User: The only tryptophan in this target, a DUF6457 domain-containing protein from Corynebacterium, lies in the site covered by a 75-residue minibinder. Here are the sequences.

Target: MSDKKNTDAEITSAHAWLEAVSAEFDADPQFIRSLTRELLDLTKHVAHGPSRPAAPLTAFLVGVAAGKKLSGEESTEEAATATREKIDAVEALLTRYQGGAHRTNEEQNS

Starting binder: KKDDDDDAKKLKQLLEIVGESFLIGFVVVREAKKKAKKKGLKKKDEEELIEKAIKKGLKIVLPLAEIAAEILDEM

The two are predicted to dock like this:
Amino acid sequence: MSDKKNTDAEITSAHAWLEAVSAEFDADPQFIRSLTRELLDLTKHVAHGPSRPAAPLTAFLVGVAAGKKLSGEESTEEAATATREKIDAVEALLTRYQGGAHRTNEEQNS
Amino acid sequence: KKDDDDDAKKLKQLLEIVGESFLIGFVVVREAKKKAKKKGLKKKDEEELIEKAIKKGLKIVLPLAEIAAEILDEM
Repeated sequence: MSDKKNTDAEITSAHAWLEAVSAEFDADPQFIRSLTRELLDLTKHVAHGPSRPAAPLTAFLVGVAAGKKLSGEESTEEAATATREKIDAVEALLTRYQGGAHRTNEEQNS
Repeated sequence: KKDDDDDAKKLKQLLEIVGESFLIGFVVVREAKKKAKKKGLKKKDEEELIEKAIKKGLKIVLPLAEIAAEILDEM
């Protein structure tokens, strides 16, 4: 009866795990927490795109880009904002990759 | 198929894998940059150190990507 509540509980559990992993890596747990929605959305978009196995690899590459961009002097909120820009860039790339070759995408699934 | 509890647990697993993959990429680069700064490396040598760290991180993420693919196939 409360299927949405089950999903919310499982997502909350994933947050707790990722915050623990962050602490183990000496990274601010708030950083990954502030990006979780965007990472989940990116995962769904890659999974429906050209290669579903690429979703964790795409997330890895976003992390690499964030690591290259950030000096370590930023507030957590500034770091999250800069990282969202990298996520947005990948989302734009994904759209071009999927849409650049075909108009037929408007046919929709049946 | 039978219950949404299975889908919720799979979504949890996917988020955990994706989040871990992101953190690995971030941390391996951050640590490589710290090491390069400590050693006073020039930019070219710093970039080589970062590239090596990225390759090490990729080795860790590749098995995670395979697990995620299996989960997605069941959804």

How do they fit together?

Advisor: That tryptophan is W17, on a mostly helical surface. The binder's first helix runs past it and alongside target F25, F31 and G63, while its second helix covers target F60, P56 and R52. All structures and binding outcomes here come from computation, and none is measured. Each mutant is compared with the parent, the best binder so far.

User: Is the binder mutant with V28A and L72W worth synthesizing for tighter binding?

Advisor: Probably not; predicted binding looks unchanged. Position 28 has no lasting contact either way. Binder L72 rests on target A47 and R52, and the larger tryptophan also reaches T43, K44 and H48 and hydrogen-bonds to the R52 backbone. The broader contact brings no net gain, so the parent stays.

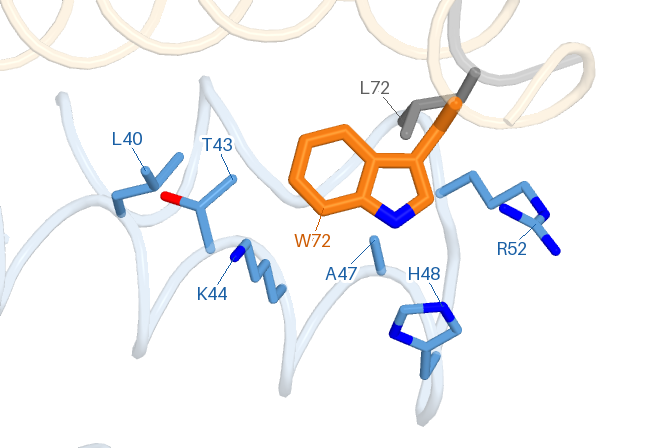
L72W near target K44, A47, H48 and R52, with the old side chain gray, the new one orange and target residues blue. The close-ups each come from a single predicted structure, whose polar contacts are dashed; the discussion ignores those that don't recur across predictions.

User: Would E16M with G57Y count as affinity-maturing?

Advisor: No, predicted affinity stays flat. Methionine lies against target A14 and W17 as glutamate does, suggesting the charge is dispensable. Tyrosine at 57, like glycine, only grazes target F60. Neither is kept.

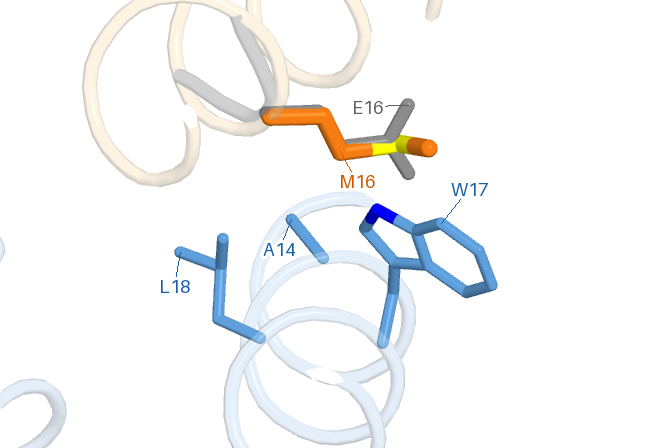
E16M beside target A14, W17 and L18.

User: Would you keep or drop the mutant with L11I, E16M and F22R?

Advisor: Drop it; predicted binding suffers badly. Binder F22 sits in a largely hydrophobic pocket that includes target F31, I32, L35, V62 and T83. Arginine loses F31, I32 and T83, among others, and puts a charge among nonpolar side chains. That is a plausible cause, but positions 11 and 16 also lose their contacts, so the blame cannot be separated.

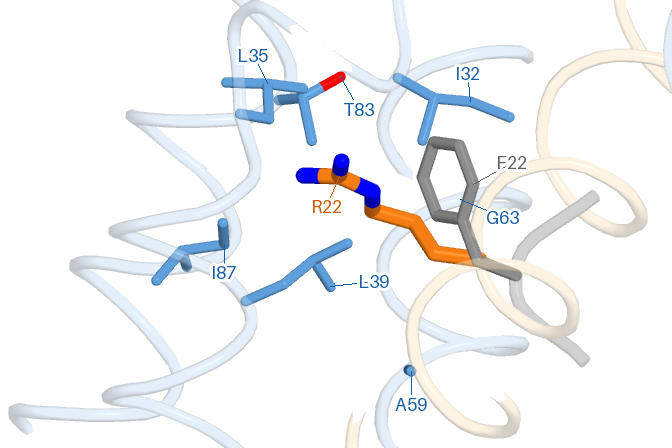
F22R among target I32, L35, L39, A59 and T83.

User: After E20W, F22S and G25I, how well does it bind?

Advisor: Probably far less well, and no reliable bound arrangement emerges, so only the parent offers clues. Tryptophan would remove binder E20's hydrogen bond to target W17, serine would leave the pocket underfilled, and isoleucine might crowd target F60, G63 and V64, which the glycine only skims. Any of these could contribute.

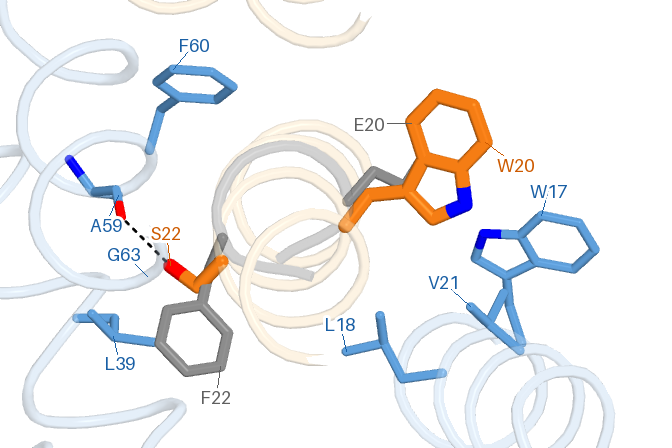
F22S and E20W, with target W17, V21, L39 and F60.

User: So if I introduce D4N, L11V and V29Q, does binding go down?

Advisor: No, it holds steady in the prediction. Asparagine removes a like-charge encounter with target D3, along with the contact itself. Valine at 11 loses target L40 and only brushes I11, while glutamine at 29 retains the contacts with target V64, G67 and K68. These positions seem to have some latitude, and the parent stands.

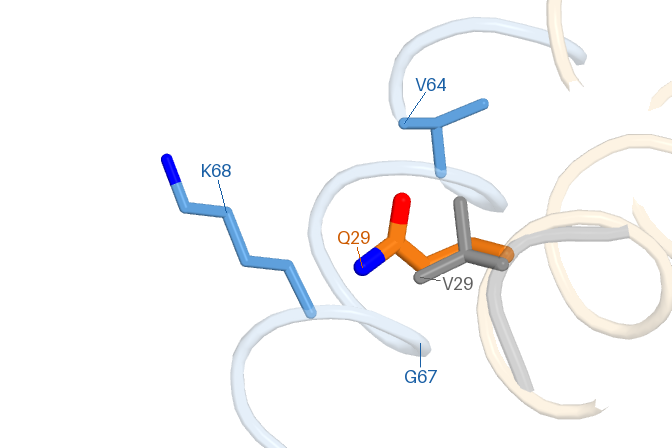
V29Q beside target V64, G67 and K68.

User: Is the mutant with K1S, G57A and L72W worth making?

Advisor: Yes, likely worth it: predicted binding improves, and it becomes the parent. Alanine's methyl group settles against target F60, which glycine hardly reaches. W72 adds target K44 to the leucine's contacts, and serine at 1 comes lightly against target D3. The snug alanine is an appealing explanation, since the earlier mutant with W72 shows no gain, but no change is isolated.

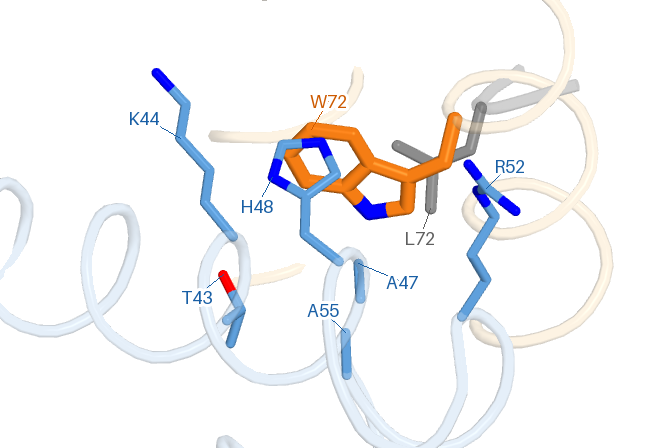
L72W with target K44, A47 and R52.

User: Would V18T be considered an affinity-maturing change?

Advisor: Yes, it is predicted to mature affinity, and it is carried forward. Valine presses against target L39 and T43. Threonine, similar in shape, keeps L39 and hydrogen-bonds to T43. The hydroxyl probably suits this spot because a nonpolar and a polar target residue meet here.

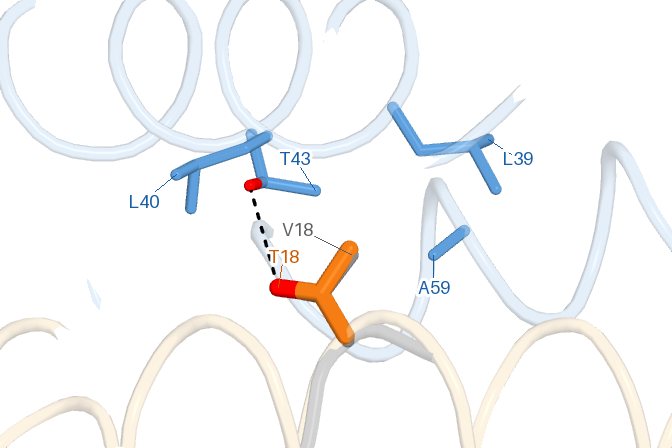
V18T near target L39 and T43.

User: Would you keep the mutant with D5E, V27A and K42S?

Advisor: Either way; predicted binding doesn't shift, so the parent stays. Glutamate at 5 gives up a hydrogen bond to target N6. Alanine at 27 still meets target F25, as binder L23 and I24 now do too. Position 42 is in a loop with no stable target contact.

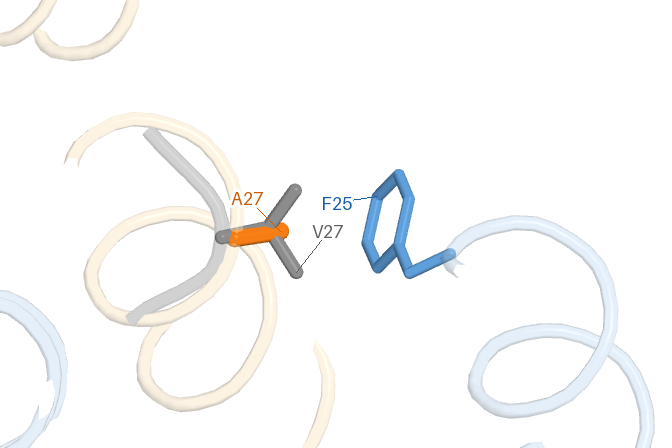
V27A against target F25.

User: How well does it bind after L15V, E16N and A68K?

Advisor: Probably less well than before. Binder L15 nestles among target I11, A14, L18 and T36, whereas the shorter valine reaches only A14 and L40. Lysine at 68 loses alanine's contact with target P56. Asparagine at 16 retains target A14 and W17, so lost nonpolar packing at the other positions is the likelier cause.

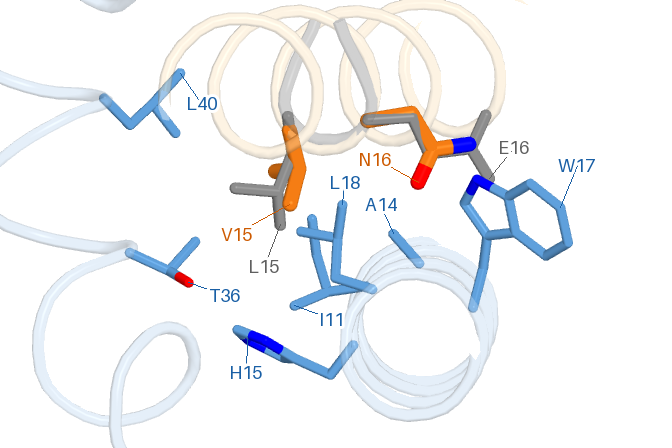
L15V and E16N near target I11, A14, W17, L18 and T36.

User: If I introduce D5E alone, does binding go down?

Advisor: No, it is predicted to hold steady. The longer side chain loses the hydrogen bond to target N6, suggesting that this bond near the binder's tip contributes little. The parent keeps aspartate.

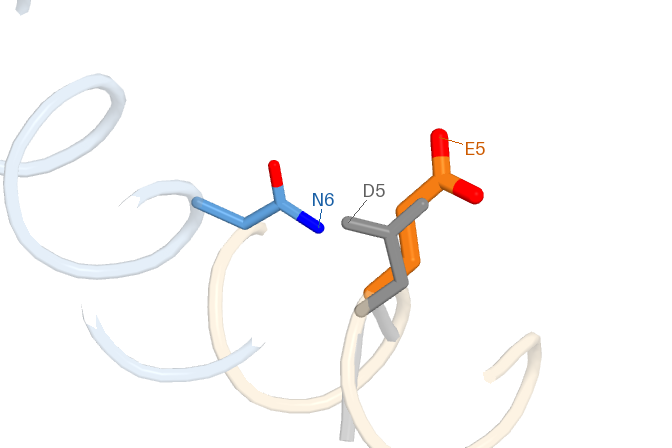
D5E near target N6.

User: Is K12L worth synthesizing?

Advisor: No, it probably binds far worse. Binder K12 forms a salt bridge with target E10 and a hydrogen bond to S13. Leucine can make neither and only skims E10 and A14. Binder D4 and D5 lose their contacts too, so the lysine may help anchor this end of the helix.

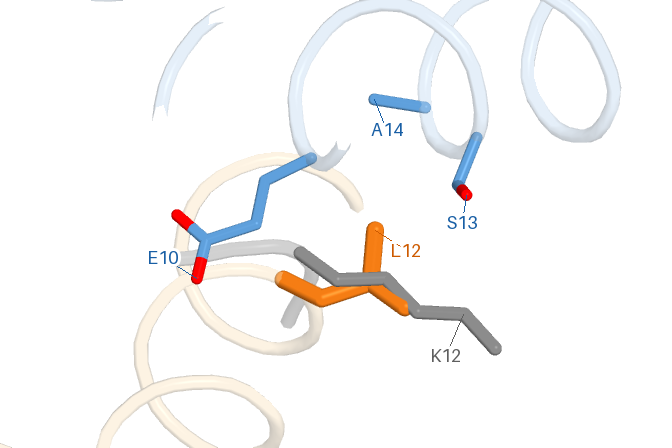
K12L beside target E10, S13 and A14.

User: Does V27A by itself mature affinity?

Advisor: No, computed affinity stays flat, and it is not adopted. Alanine retains target F25, binder L23 and I24 join it there, and binder E20 leans on target W17. The smaller residue may let its neighbors settle closer, but without net benefit.

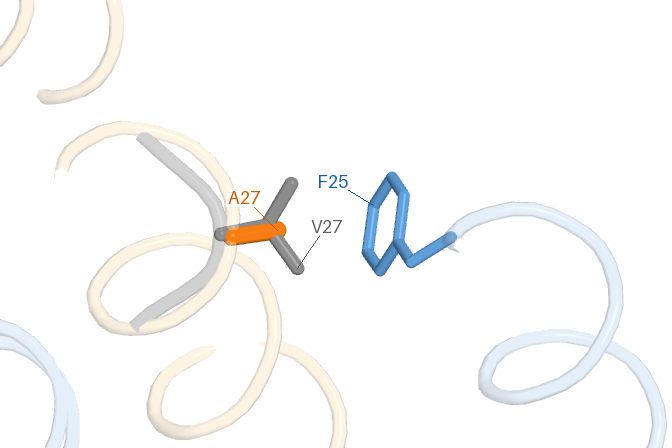
V27A next to target F25.

User: Keep or drop the mutant with L11A, E16K and L23F?

Advisor: Drop it; modelled binding suffers greatly. Alanine at 11 nearly loses target I11, while lysine at 16 keeps target A14 and W17 but reverses the charge. Phenylalanine at 23 adds target S22 to the leucine's V21 and I32, and binder R30 loses its hydrogen bond to the target D26 backbone. The ring may crowd this region, though these contacts don't establish why the loss is so large.

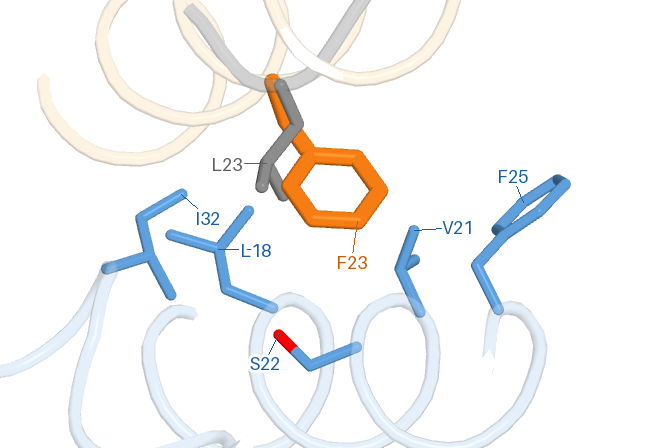
L23F among target V21, S22, F25 and I32.

User: After K42S alone, how well does it bind?

Advisor: Probably about as well as before. Neither side chain engages the target from this loop, and the parent is retained.

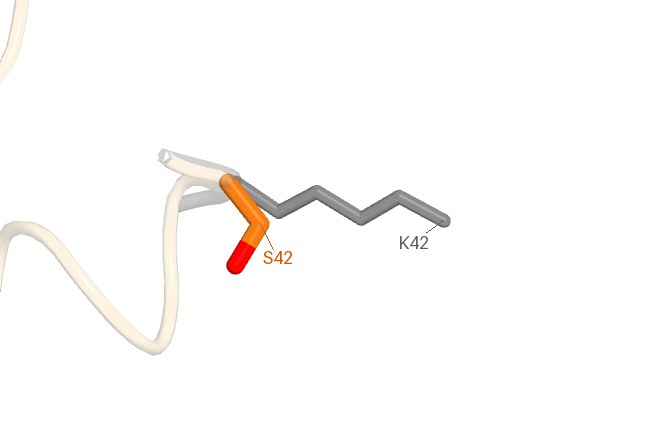
K42S, with no target residue near enough to draw.

User: So if I introduce A8L, K9E and A65E, does binding go down?

Advisor: Yes, it drops in the prediction. Leucine at 8 keeps target T7 but loses N6 and E10, and glutamate at 9 puts a negative charge near target E10. Glutamate at 65 retains target P56 and L57 and adds hydrogen bonds to the backbone of L57, T58 and F60. Charge repulsion, or the cost of burying a carboxylate, may outweigh those bonds.

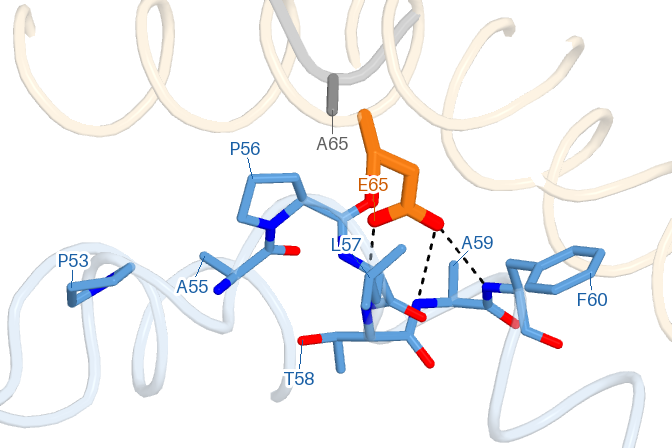
A65E near target P56, L57, T58 and F60.

User: Is the mutant with E31Q and E48K worth making?

Advisor: Probably not; modelled binding looks the same. Neither glutamate has a lasting target contact. Glutamine at 31 just brushes target F25, and lysine at 48 finds no partner, so the parent stays.

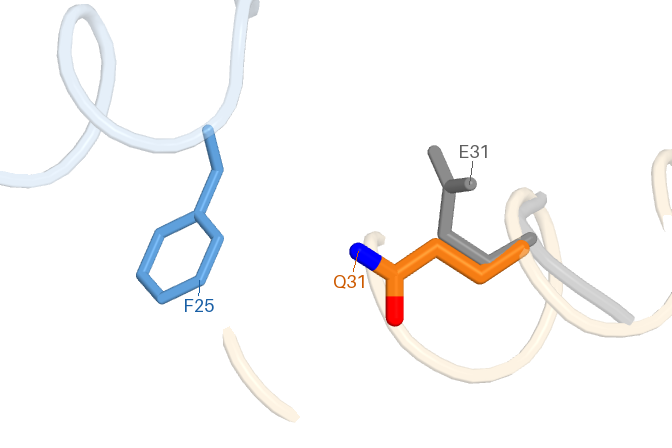
E31Q near target F25.

User: Would V27A with E66P count as affinity-maturing?

Advisor: Yes, predicted affinity rises, and this becomes the parent. Alanine again draws in neighboring contacts with target F25. Since V27A alone is neutral, the gain points to E66P, by itself or in combination. Yet neither residue at 66 engages the target, and binder A65 loses target P56 and L57. Proline may reshape the second helix, but the contacts don't explain the gain.

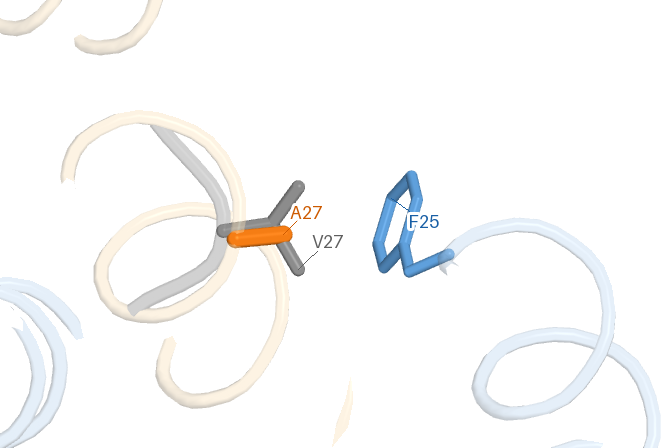
V27A alongside target F25.

User: Which design is best overall?

Advisor: That last mutant, with K1S, T18 from V18T, V27A, G57A, E66P and L72W. It is predicted to bind far better than the starting binder, with a confidently modelled interface.

Final binder: SKDDDDDAKKLKQLLEITGESFLIGFAVVREAKKKAKKKGLKKKDEEELIEKAIKKALKIVLPLAPIAAEIWDEM

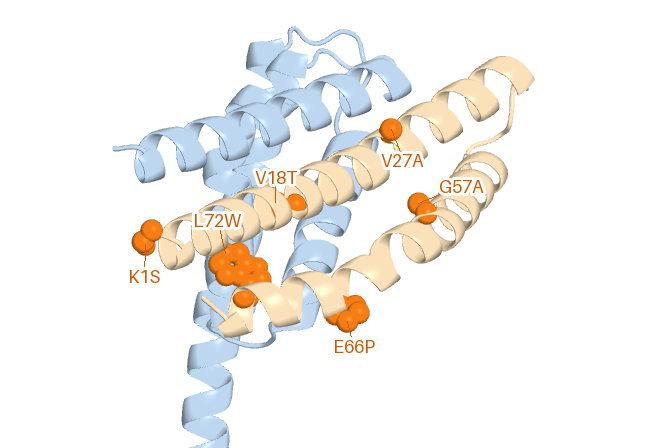
The final complex, with the target pale blue, the binder pale orange and the side chains that differ from the start as orange spheres.

User: What does this target want from a binder?

Advisor: The predictions favor a nonpolar core with well-placed polar partners. The clearest single-change evidence supports lysine at binder 12, facing target E10, and threonine at 18, beside target L39 and T43, although the threonine's hydrogen bond is not seen in the final model.

Evidence from combined changes favors phenylalanine at binder 22 in the pocket by target F31 and L35, leucines at 15 and 23, and small residues at 57 against target F60 and at 68 against P56. Proline at 66 appears helpful, at least alongside A27. Tryptophan at 72 fits by target A47 and R52, though its own contribution is uncertain. Binder F26 against target G63, the backbone hydrogen bonds from binder R30 and K33, and binder D73's salt bridge to target R52 also carry the modelled interface, but no mutant tests them.

The predictions argue against replacing binder K12 with a nonpolar residue and, less directly, against a charged or tiny residue at 22, a shorter one at 15, a bulkier one at 23, or acidic residues at 9 and 65.